The target is a hemerythrin family protein from Campylobacter, possibly just one domain of it.

Target sequence: MFELAAKVEHIFDKPVHRDEIKALLADFFNYMKYHFDDEEKYMQFIRYPDFERHRQIHKEIIQSMIKIIQNIKTTNDLKEKLYIMVKNGF

Starting antibody Fv, numbered sequentially along each chain: VH: EVKLLESGPGLVAPSESLSITCTISGFSLADHPISWIRQPPGKGLEWLGVIRPSGFTHFNSLFKSRLSITRDNSKSQVFLEMDSLQTDDTAMYYCAKLVGPNNVQYWGQGTSVTVSS VL: EIVMTQSPKFMSTSIGDRVNITCKATQNVNQFLTWYQQKPGQSPQALIFLANVQFTGVPARFTGSGSGTDFTLTINNVKSEDLADYFCLQFVGKHHTFGSGTKLEIK

A model of the two together, with the target as the first chain:
Amino acid sequence: MFELAAKVEHIFDKPVHRDEIKALLADFFNYMKYHFDDEEKYMQFIRYPDFERHRQIHKEIIQSMIKIIQNIKTTNDLKEKLYIMVKNGF
Amino acid sequence: EVKLLESGPGLVAPSESLSITCTISGFSLADHPISWIRQPPGKGLEWLGVIRPSGFTHFNSLFKSRLSITRDNSKSQVFLEMDSLQTDDTAMYYCAKLVGPNNVQYWGQGTSVTVSS
Amino acid sequence: EIVMTQSPKFMSTSIGDRVNITCKATQNVNQFLTWYQQKPGQSPQALIFLANVQFTGVPARFTGSGSGTDFTLTINNVKSEDLADYFCLQFVGKHHTFGSGTKLEIK
Repeated sequence: MFELAAKVEHIFDKPVHRDEIKALLADFFNYMKYHFDDEEKYMQFIRYPDFERHRQIHKEIIQSMIKIIQNIKTTNDLKEKLYIMVKNGF
Repeated sequence: EVKLLESGPGLVAPSESLSITCTISGFSLADHPISWIRQPPGKGLEWLGVIRPSGFTHFNSLFKSRLSITRDNSKSQVFLEMDSLQTDDTAMYYCAKLVGPNNVQYWGQGTSVTVSS
Repeated sequence: EIVMTQSPKFMSTSIGDRVNITCKATQNVNQFLTWYQQKPGQSPQALIFLANVQFTGVPARFTGSGSGTDFTLTINNVKSEDLADYFCLQFVGKHHTFGSGTKLEIK
């Protein structure tokens, strides 16, 4: 998470190629997906009382990330959405 | 630059155990998941399992009872152990970084394992 | 367990053709599907991520489509270097499954 967040902040003020931004989004997506899987495994182990609600929130976040990655249209729009995701998804 | 290299025994007798080492460089093992995949000769790919930065492992259910994946972050090494090998476990064994930076996956060159009497 | 079945198993095509390779899942895998290319004697290389997103450096003639249980890899304007085996991979949960594979030959 920290390494990816630092990379996102590094590119925000610089001209970057669309493929580089797409790569960062893919990395962030994979990190979040595996992080959510591991968090859910821990929540199940301790029998966390609100597990199913948290699991549903994770699914919604993942679906939102997929939509952003699949609908990449402009570099500036992509930078803004990635920045919001990193700040809010942490 | 990112590299993965598998090292294994080559030949294993039936019913014995397999141990393969994946040595990595160019990234921190503590921060990235590593997957194991195999490919029987002339056949498709079989995902075996993964070790994640958290230390959690997940295995293909078909192999779960026979597999162990561990790591030594200080040596940058991931270890695959498989018990009770049979001839149909003959395959090329790969370690791979399927979740990688720059939207690129990194695969080792593979190590060939033959299970034969 | 989720089984991924590809078709065709084998295809022979000509340079310039359009090729469709399908991957069908026994359960809903949403968009969590990756396509791979494996040229003879090489390790697999990823082509398409999340059903339709290209990996870096992949030629535009490779496209992916589908969601849920039915997925297609399309190769437009086939070239001689496209001779390879092609695989899908589902990663919807903690367990991942490769498809059965498709061997593409060029006439």

Every structure and every effect on binding described here comes from computation, not measurement.

The first mutant, heavy-chain V99L, is predicted to improve binding greatly. The starting design has no reliable pose, so there are no earlier contacts to compare. The new leucine, in CDR-H3, only grazes target N30. Its extra carbon may help the loop settle against the helical surface, but so light a contact does not explain so large a gain. This mutant becomes the running best.

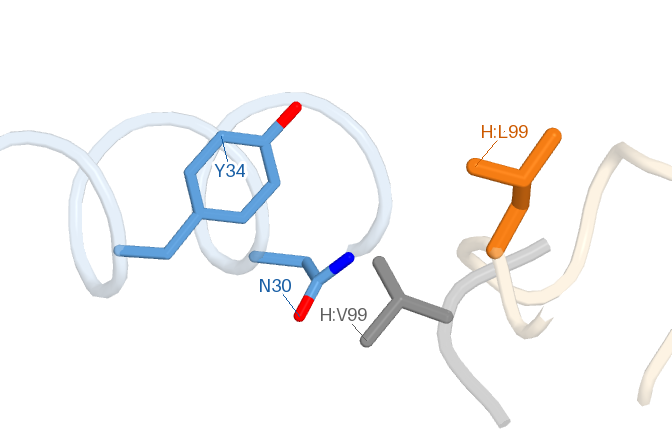
Heavy-chain V99L near target N30 and Y34, with the old side chain in gray, the new one in orange and target residues in blue. Each close-up shows one of several predicted models, with close polar atoms joined by dashes; a bond that most other predictions lack is treated as absent in the text.

Heavy-chain P101N + light-chain V53S + K94L is predicted to be beneficial, and the pose shifts. In CDR-H3, the proline packs on target A23, A26 and D27, whereas the asparagine makes a backbone hydrogen bond to D27. In CDR-L2, the valine rests on target K22 and A26, while the serine hydrogen-bonds to D19. In CDR-L3, the lysine packs only on target D37, but the leucine covers K33, Y34 and D37, plausibly because a branched hydrocarbon suits the aromatic ring and the lysine stem.

Elsewhere, heavy-chain H32 gains a hydrogen bond to target E3 and heavy-chain V50 meets target Y34, while some packing on target K33, D38 and I66 is lost. The credit belongs to the set, and all three changes join the running best.

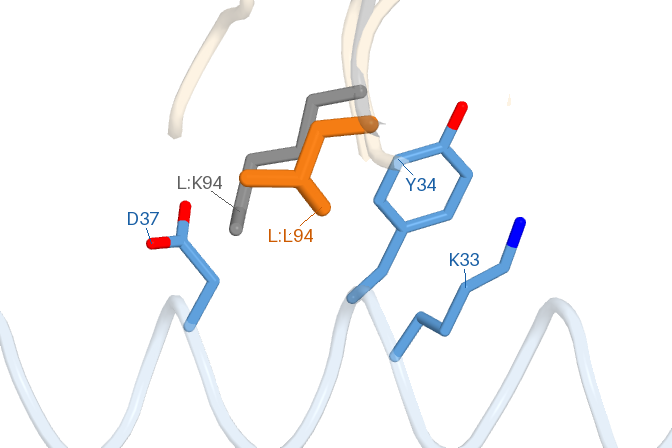
Light-chain K94L beside target K33, Y34 and D37, with the old binder laid onto the new pose.

Heavy-chain P33S + F56G + light-chain V92F is predicted to be neutral. Heavy-chain position 33 has no steady contact with either residue. In CDR-H2, glycine gives up the phenylalanine's packing on target D38 and K41, and nearby heavy-chain R52 loses its salt bridge to target D37. In CDR-L3, the valine only brushes target F29 and K33, whereas phenylalanine packs on the hydrophobic F29 and I66. Gains and losses may cancel, and the running best stands.

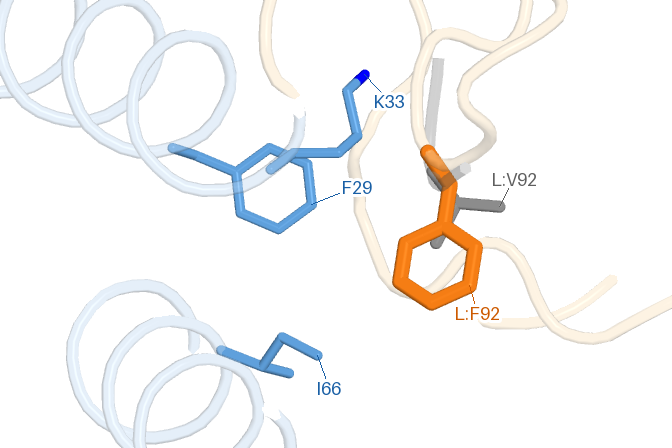
Light-chain V92F with target F29, K33 and I66.

Predicted binding is also about unchanged for heavy-chain N101Y + light-chain F32M + H96E, which is set aside. The tyrosine keeps the backbone bond to target D27 and adds packing on E3, K7 and D27. In CDR-L1, methionine holds target F29 and I66 but loses the phenylalanine's contact with I69. In CDR-L3, glutamate forms a salt bridge with target K33, which the histidine hardly touches. New contacts, even between complementary charges, need not yield a net gain.

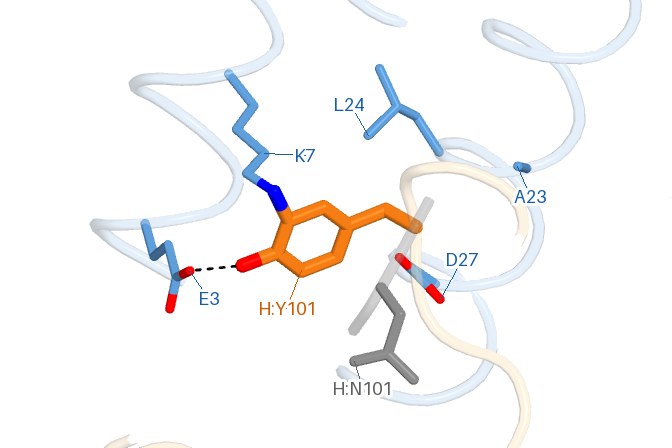
Heavy-chain N101Y with target E3, K7, A23, L24 and D27.

Reverting three positions with heavy-chain L99V + N101P + light-chain L94K is predicted to impair binding. In the running best, heavy-chain L99 packs on target N30 and Y34, but valine reaches only N30. The proline loses the backbone bond to target D27. The lysine makes a salt bridge with target D37 yet gives up K33 and Y34, and heavy-chain V50 leaves that tyrosine too. Thinner packing around target Y34 is a plausible cause, though the three changes are not separated here. None is kept.

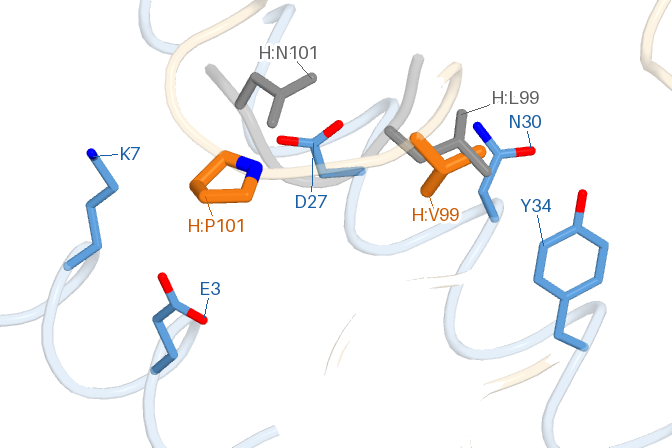
Heavy-chain L99V + N101P with target E3, K7, D27, N30 and Y34.

On its own, light-chain L94Y is predicted to be deleterious and is dropped. Tyrosine packs on the same target residues as leucine, K33, Y34 and D37, while heavy-chain G100 loses a backbone hydrogen bond to target K7. The contacts do not clearly account for the result. Perhaps the larger, rigid ring fits this spot less comfortably than leucine.

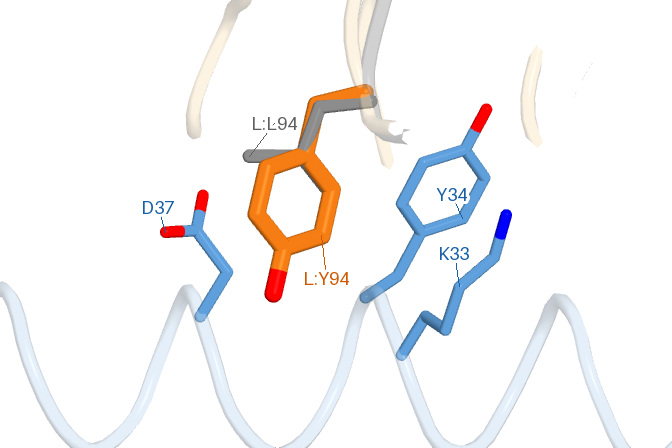
Light-chain L94Y against target K33, Y34 and D37.

Heavy-chain G100R + N102M + light-chain F91M is predicted to bind about as tightly as the running best, which stays in place. Arginine trades the glycine's backbone bonds to target K7 and D27 for a salt bridge with E3. At heavy-chain 102, methionine replaces glancing contacts with packing on target A26 and a backbone bond to D27. At light-chain 91, methionine keeps the backbone bond to target K33 but loses the ring's packing on N30. CDR-H3 seems to have more than one way to hold target D27.

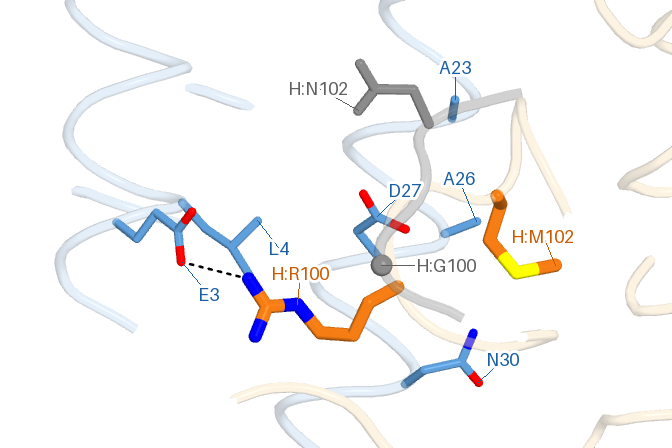
Heavy-chain G100R + N102M with target E3, L4, A23, A26, D27 and N30, the old binder laid onto the new pose.

The predicted effect of heavy-chain F56G + L99Y + light-chain V92L is neutral, so these changes are not adopted. Glycine barely reaches target D38, where phenylalanine packs on both D38 and K41. Tyrosine merely skims target D27 and N30 in place of the leucine's packing on N30 and Y34. The light-chain leucine gains target I66, and that hydrophobic contact may offset the losses.

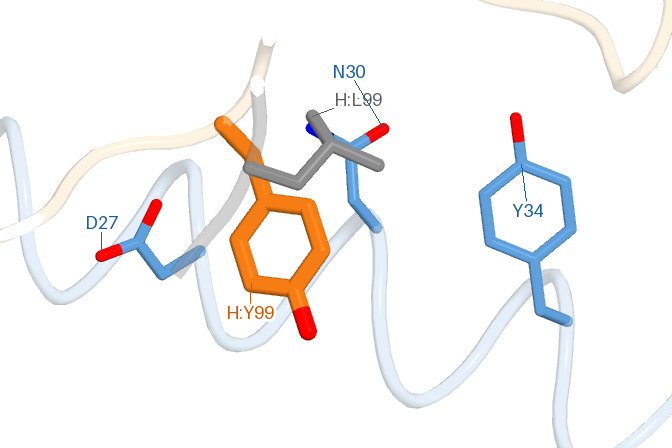
Heavy-chain L99Y near target D27, N30 and Y34.

The single mutant heavy-chain N103I is predicted to bind more weakly. The CDR-H3 asparagine lies lightly against target D19, E20 and A23, while isoleucine packs on A23. The pose shifts, bringing heavy-chain L99 onto those same three target residues. Heavy-chain V50 and R52 both lose target Y34, and heavy-chain H32 loses its bond to target E3. A local hydrophobic contact apparently comes at the cost of better ones elsewhere, and the asparagine stays.

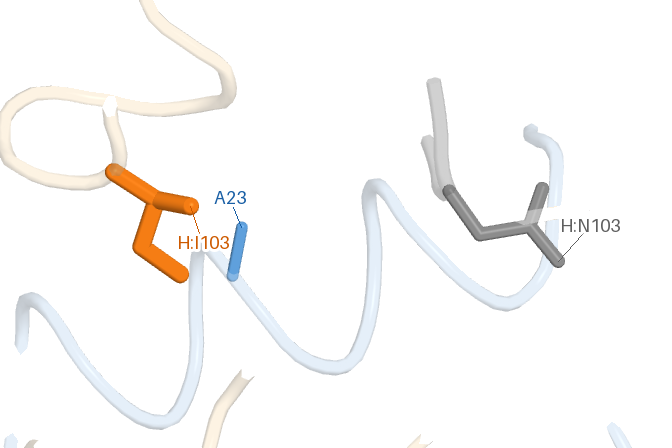
Heavy-chain N103I beside target A23, with the old binder laid onto the new pose.

Light-chain Q31E + S53V + H96P is predicted neither to improve nor to impair binding. In CDR-L1, the glutamine packs on target I69 and Q70 and hydrogen-bonds to the I69 backbone. Glutamate, which lacks the amide donor, engages only Q70, by packing and a hydrogen bond. Valine swaps the serine's bond to target D19 for packing on D19 and K22, and proline loses the histidine's faint contacts. Heavy-chain G100 also loses its bonds to target K7 and D27, suggesting that these are not essential. The running best is retained.

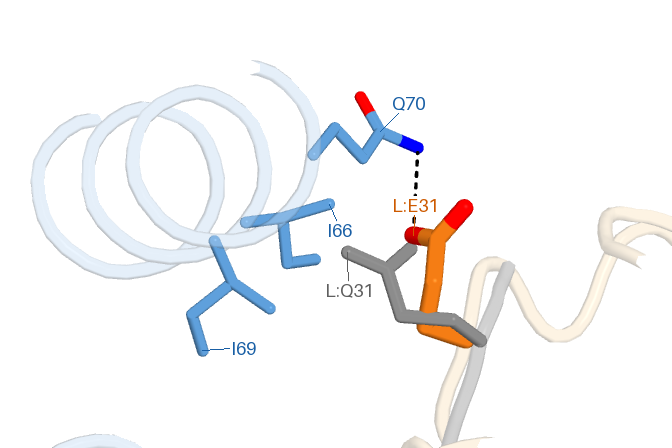
Light-chain Q31E with target I66, I69 and Q70.

Heavy-chain R52T + L99A + light-chain Q31E is likewise predicted to be neutral and is not carried forward. The CDR-H2 arginine packs on target Y34 and D37 and forms salt bridges with D37 and D38, but it sits close to the like charge of K41. Threonine keeps Y34 and both packs on and hydrogen-bonds to D38, so relief from repulsion may balance the lost bridges. Alanine only brushes target D27 and N30, and glutamate again loses target I69. New contacts from heavy-chain H58 and light-chain L94 to target Y34 may compensate for the smaller side chain at heavy-chain 99.

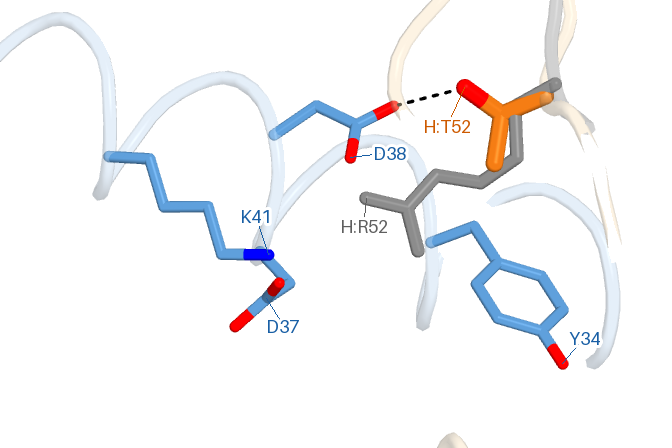
Heavy-chain R52T with target Y34, D37, D38 and K41.

Heavy-chain N101P alone is predicted to leave binding about the same, and the asparagine is retained. Proline has no backbone NH to donate, and the bond to target D27 gives way to slight contact with K7 and D27. Heavy-chain G100 also loses its bond to target K7. This suggests that the earlier triple reversion suffers mainly from heavy-chain L99V, light-chain L94K or both.

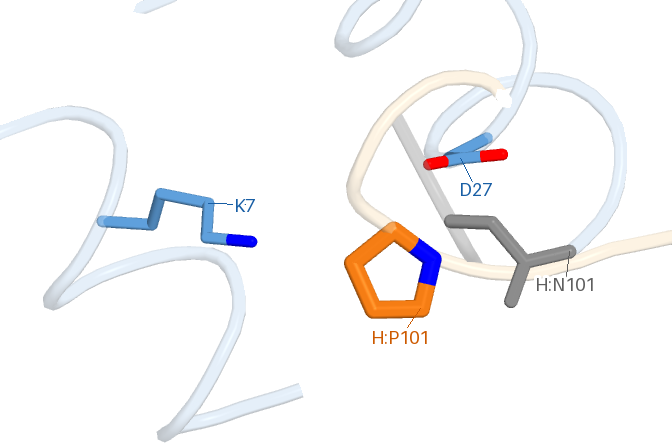
Heavy-chain N101P near target K7 and D27.

Heavy-chain L99F + light-chain L94G + H96S is predicted to be strongly deleterious and is discarded. In the running best, the two leucines together cover target N30, K33, Y34 and D37, with the histidine lightly touching the same patch. The mutant has no dependable pose, so its contacts cannot be read. Because both tyrosine and alanine are tolerated at heavy-chain 99 in other combinations, losing the side chain at light-chain 94 is a reasonable suspect, though it is not tested alone.

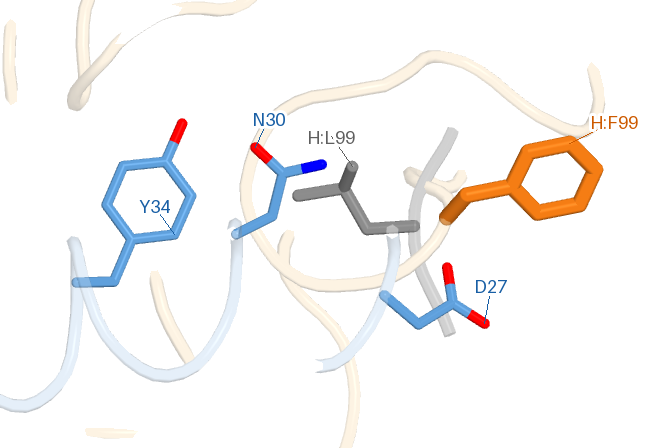
Heavy-chain L99F with target D27, N30 and Y34, the mutant laid onto the earlier design's pose.

Heavy-chain D31E + V50P + F56L is predicted to bind more tightly and becomes the running best. In CDR-H1, the aspartate has no steady contact, while the longer glutamate just reaches target E3 and Y31. In CDR-H2, proline packs on target Y34 as valine does, and leucine keeps the phenylalanine's contact with D38 but drops K41. Heavy-chain L99 no longer packs on target Y34. These contacts offer no clear reason for the gain. A better-shaped CDR-H2 is possible, but no single change can be credited.

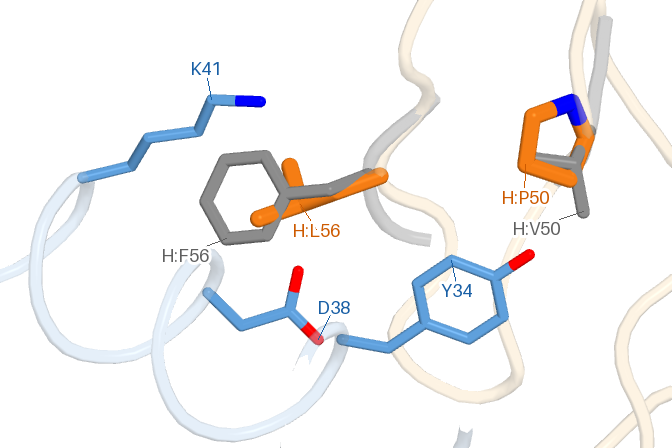
Heavy-chain V50P + F56L with target Y34, D38 and K41.

Heavy-chain P53R is predicted to impair binding severely and is rejected. The CDR-H2 proline just touches target Y31, whereas the arginine, in a different pose, makes only glancing contact with E3, A6, K7 and H10. The proline may help hold the loop's shape, or a long, charged side chain may not fit here.

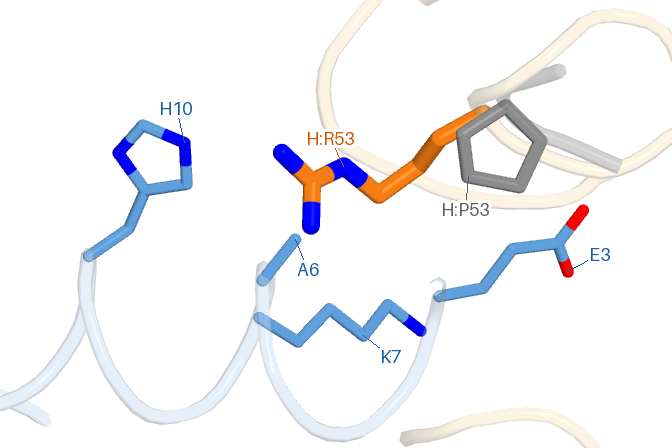
Heavy-chain P53R with target E3, A6, K7 and H10, the old binder laid onto the new pose.

The best design overall carries heavy-chain D31E + V50P + F56L + V99L + P101N and light-chain V53S + K94L. It is predicted to bind far more tightly than the start, with an interface modelled at moderate confidence.

Its sequences are: VH: EVKLLESGPGLVAPSESLSITCTISGFSLAEHPISWIRQPPGKGLEWLGPIRPSGLTHFNSLFKSRLSITRDNSKSQVFLEMDSLQTDDTAMYYCAKLLGNNNVQYWGQGTSVTVSS VL: EIVMTQSPKFMSTSIGDRVNITCKATQNVNQFLTWYQQKPGQSPQALIFLANSQFTGVPARFTGSGSGTDFTLTINNVKSEDLADYFCLQFVGLHHTFGSGTKLEIK

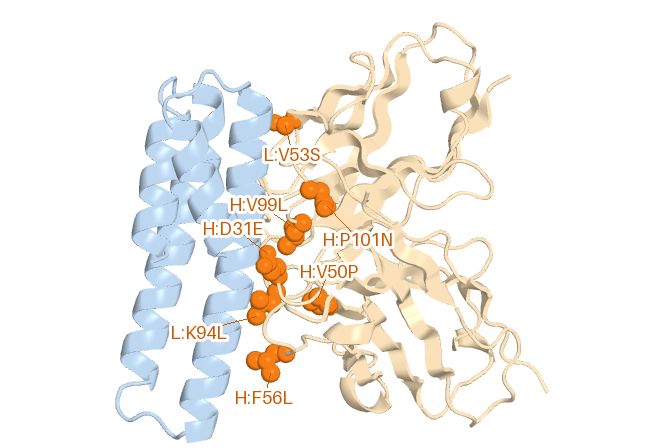
The whole final complex, with the target in pale blue, the binder in pale orange and side chains that differ from the start as orange spheres.

The predictions favor a binder that packs closely along the target helix bearing N30, Y31, K33, Y34 and D37. Leucine is the best-supported choice at light-chain 94, on target K33 and D37. It also serves well at heavy-chain 99, on target N30 and Y31, though that position tolerates other sizes in some combinations. Heavy-chain P33, P50 and R52 surround target Y34.

Beside this core, light-chain F32 and L50 supply hydrophobic side chains for the patch formed by target A26, F29, I66 and I69. Polar groups complete the modelled interface: heavy-chain R52 and S54 meet the acidic target D37 and D38, heavy-chain H32 bonds to target E3 and Y31, and light-chain S53 bonds to target K22. Backbone bonds link heavy-chain G100 to target D27, and light-chain F91 and G93 to target K33.

The predictions disfavor tyrosine at light-chain 94, isoleucine at heavy-chain 103 and, most strongly among single changes, arginine at heavy-chain 53. Lysine and glycine at light-chain 94 are suspect, although each is changed only alongside other positions. Mutants that add salt bridges at target E3 or K33 bring no net predicted gain, so preserving the pose and the packing around target Y34 looks more valuable than adding charge.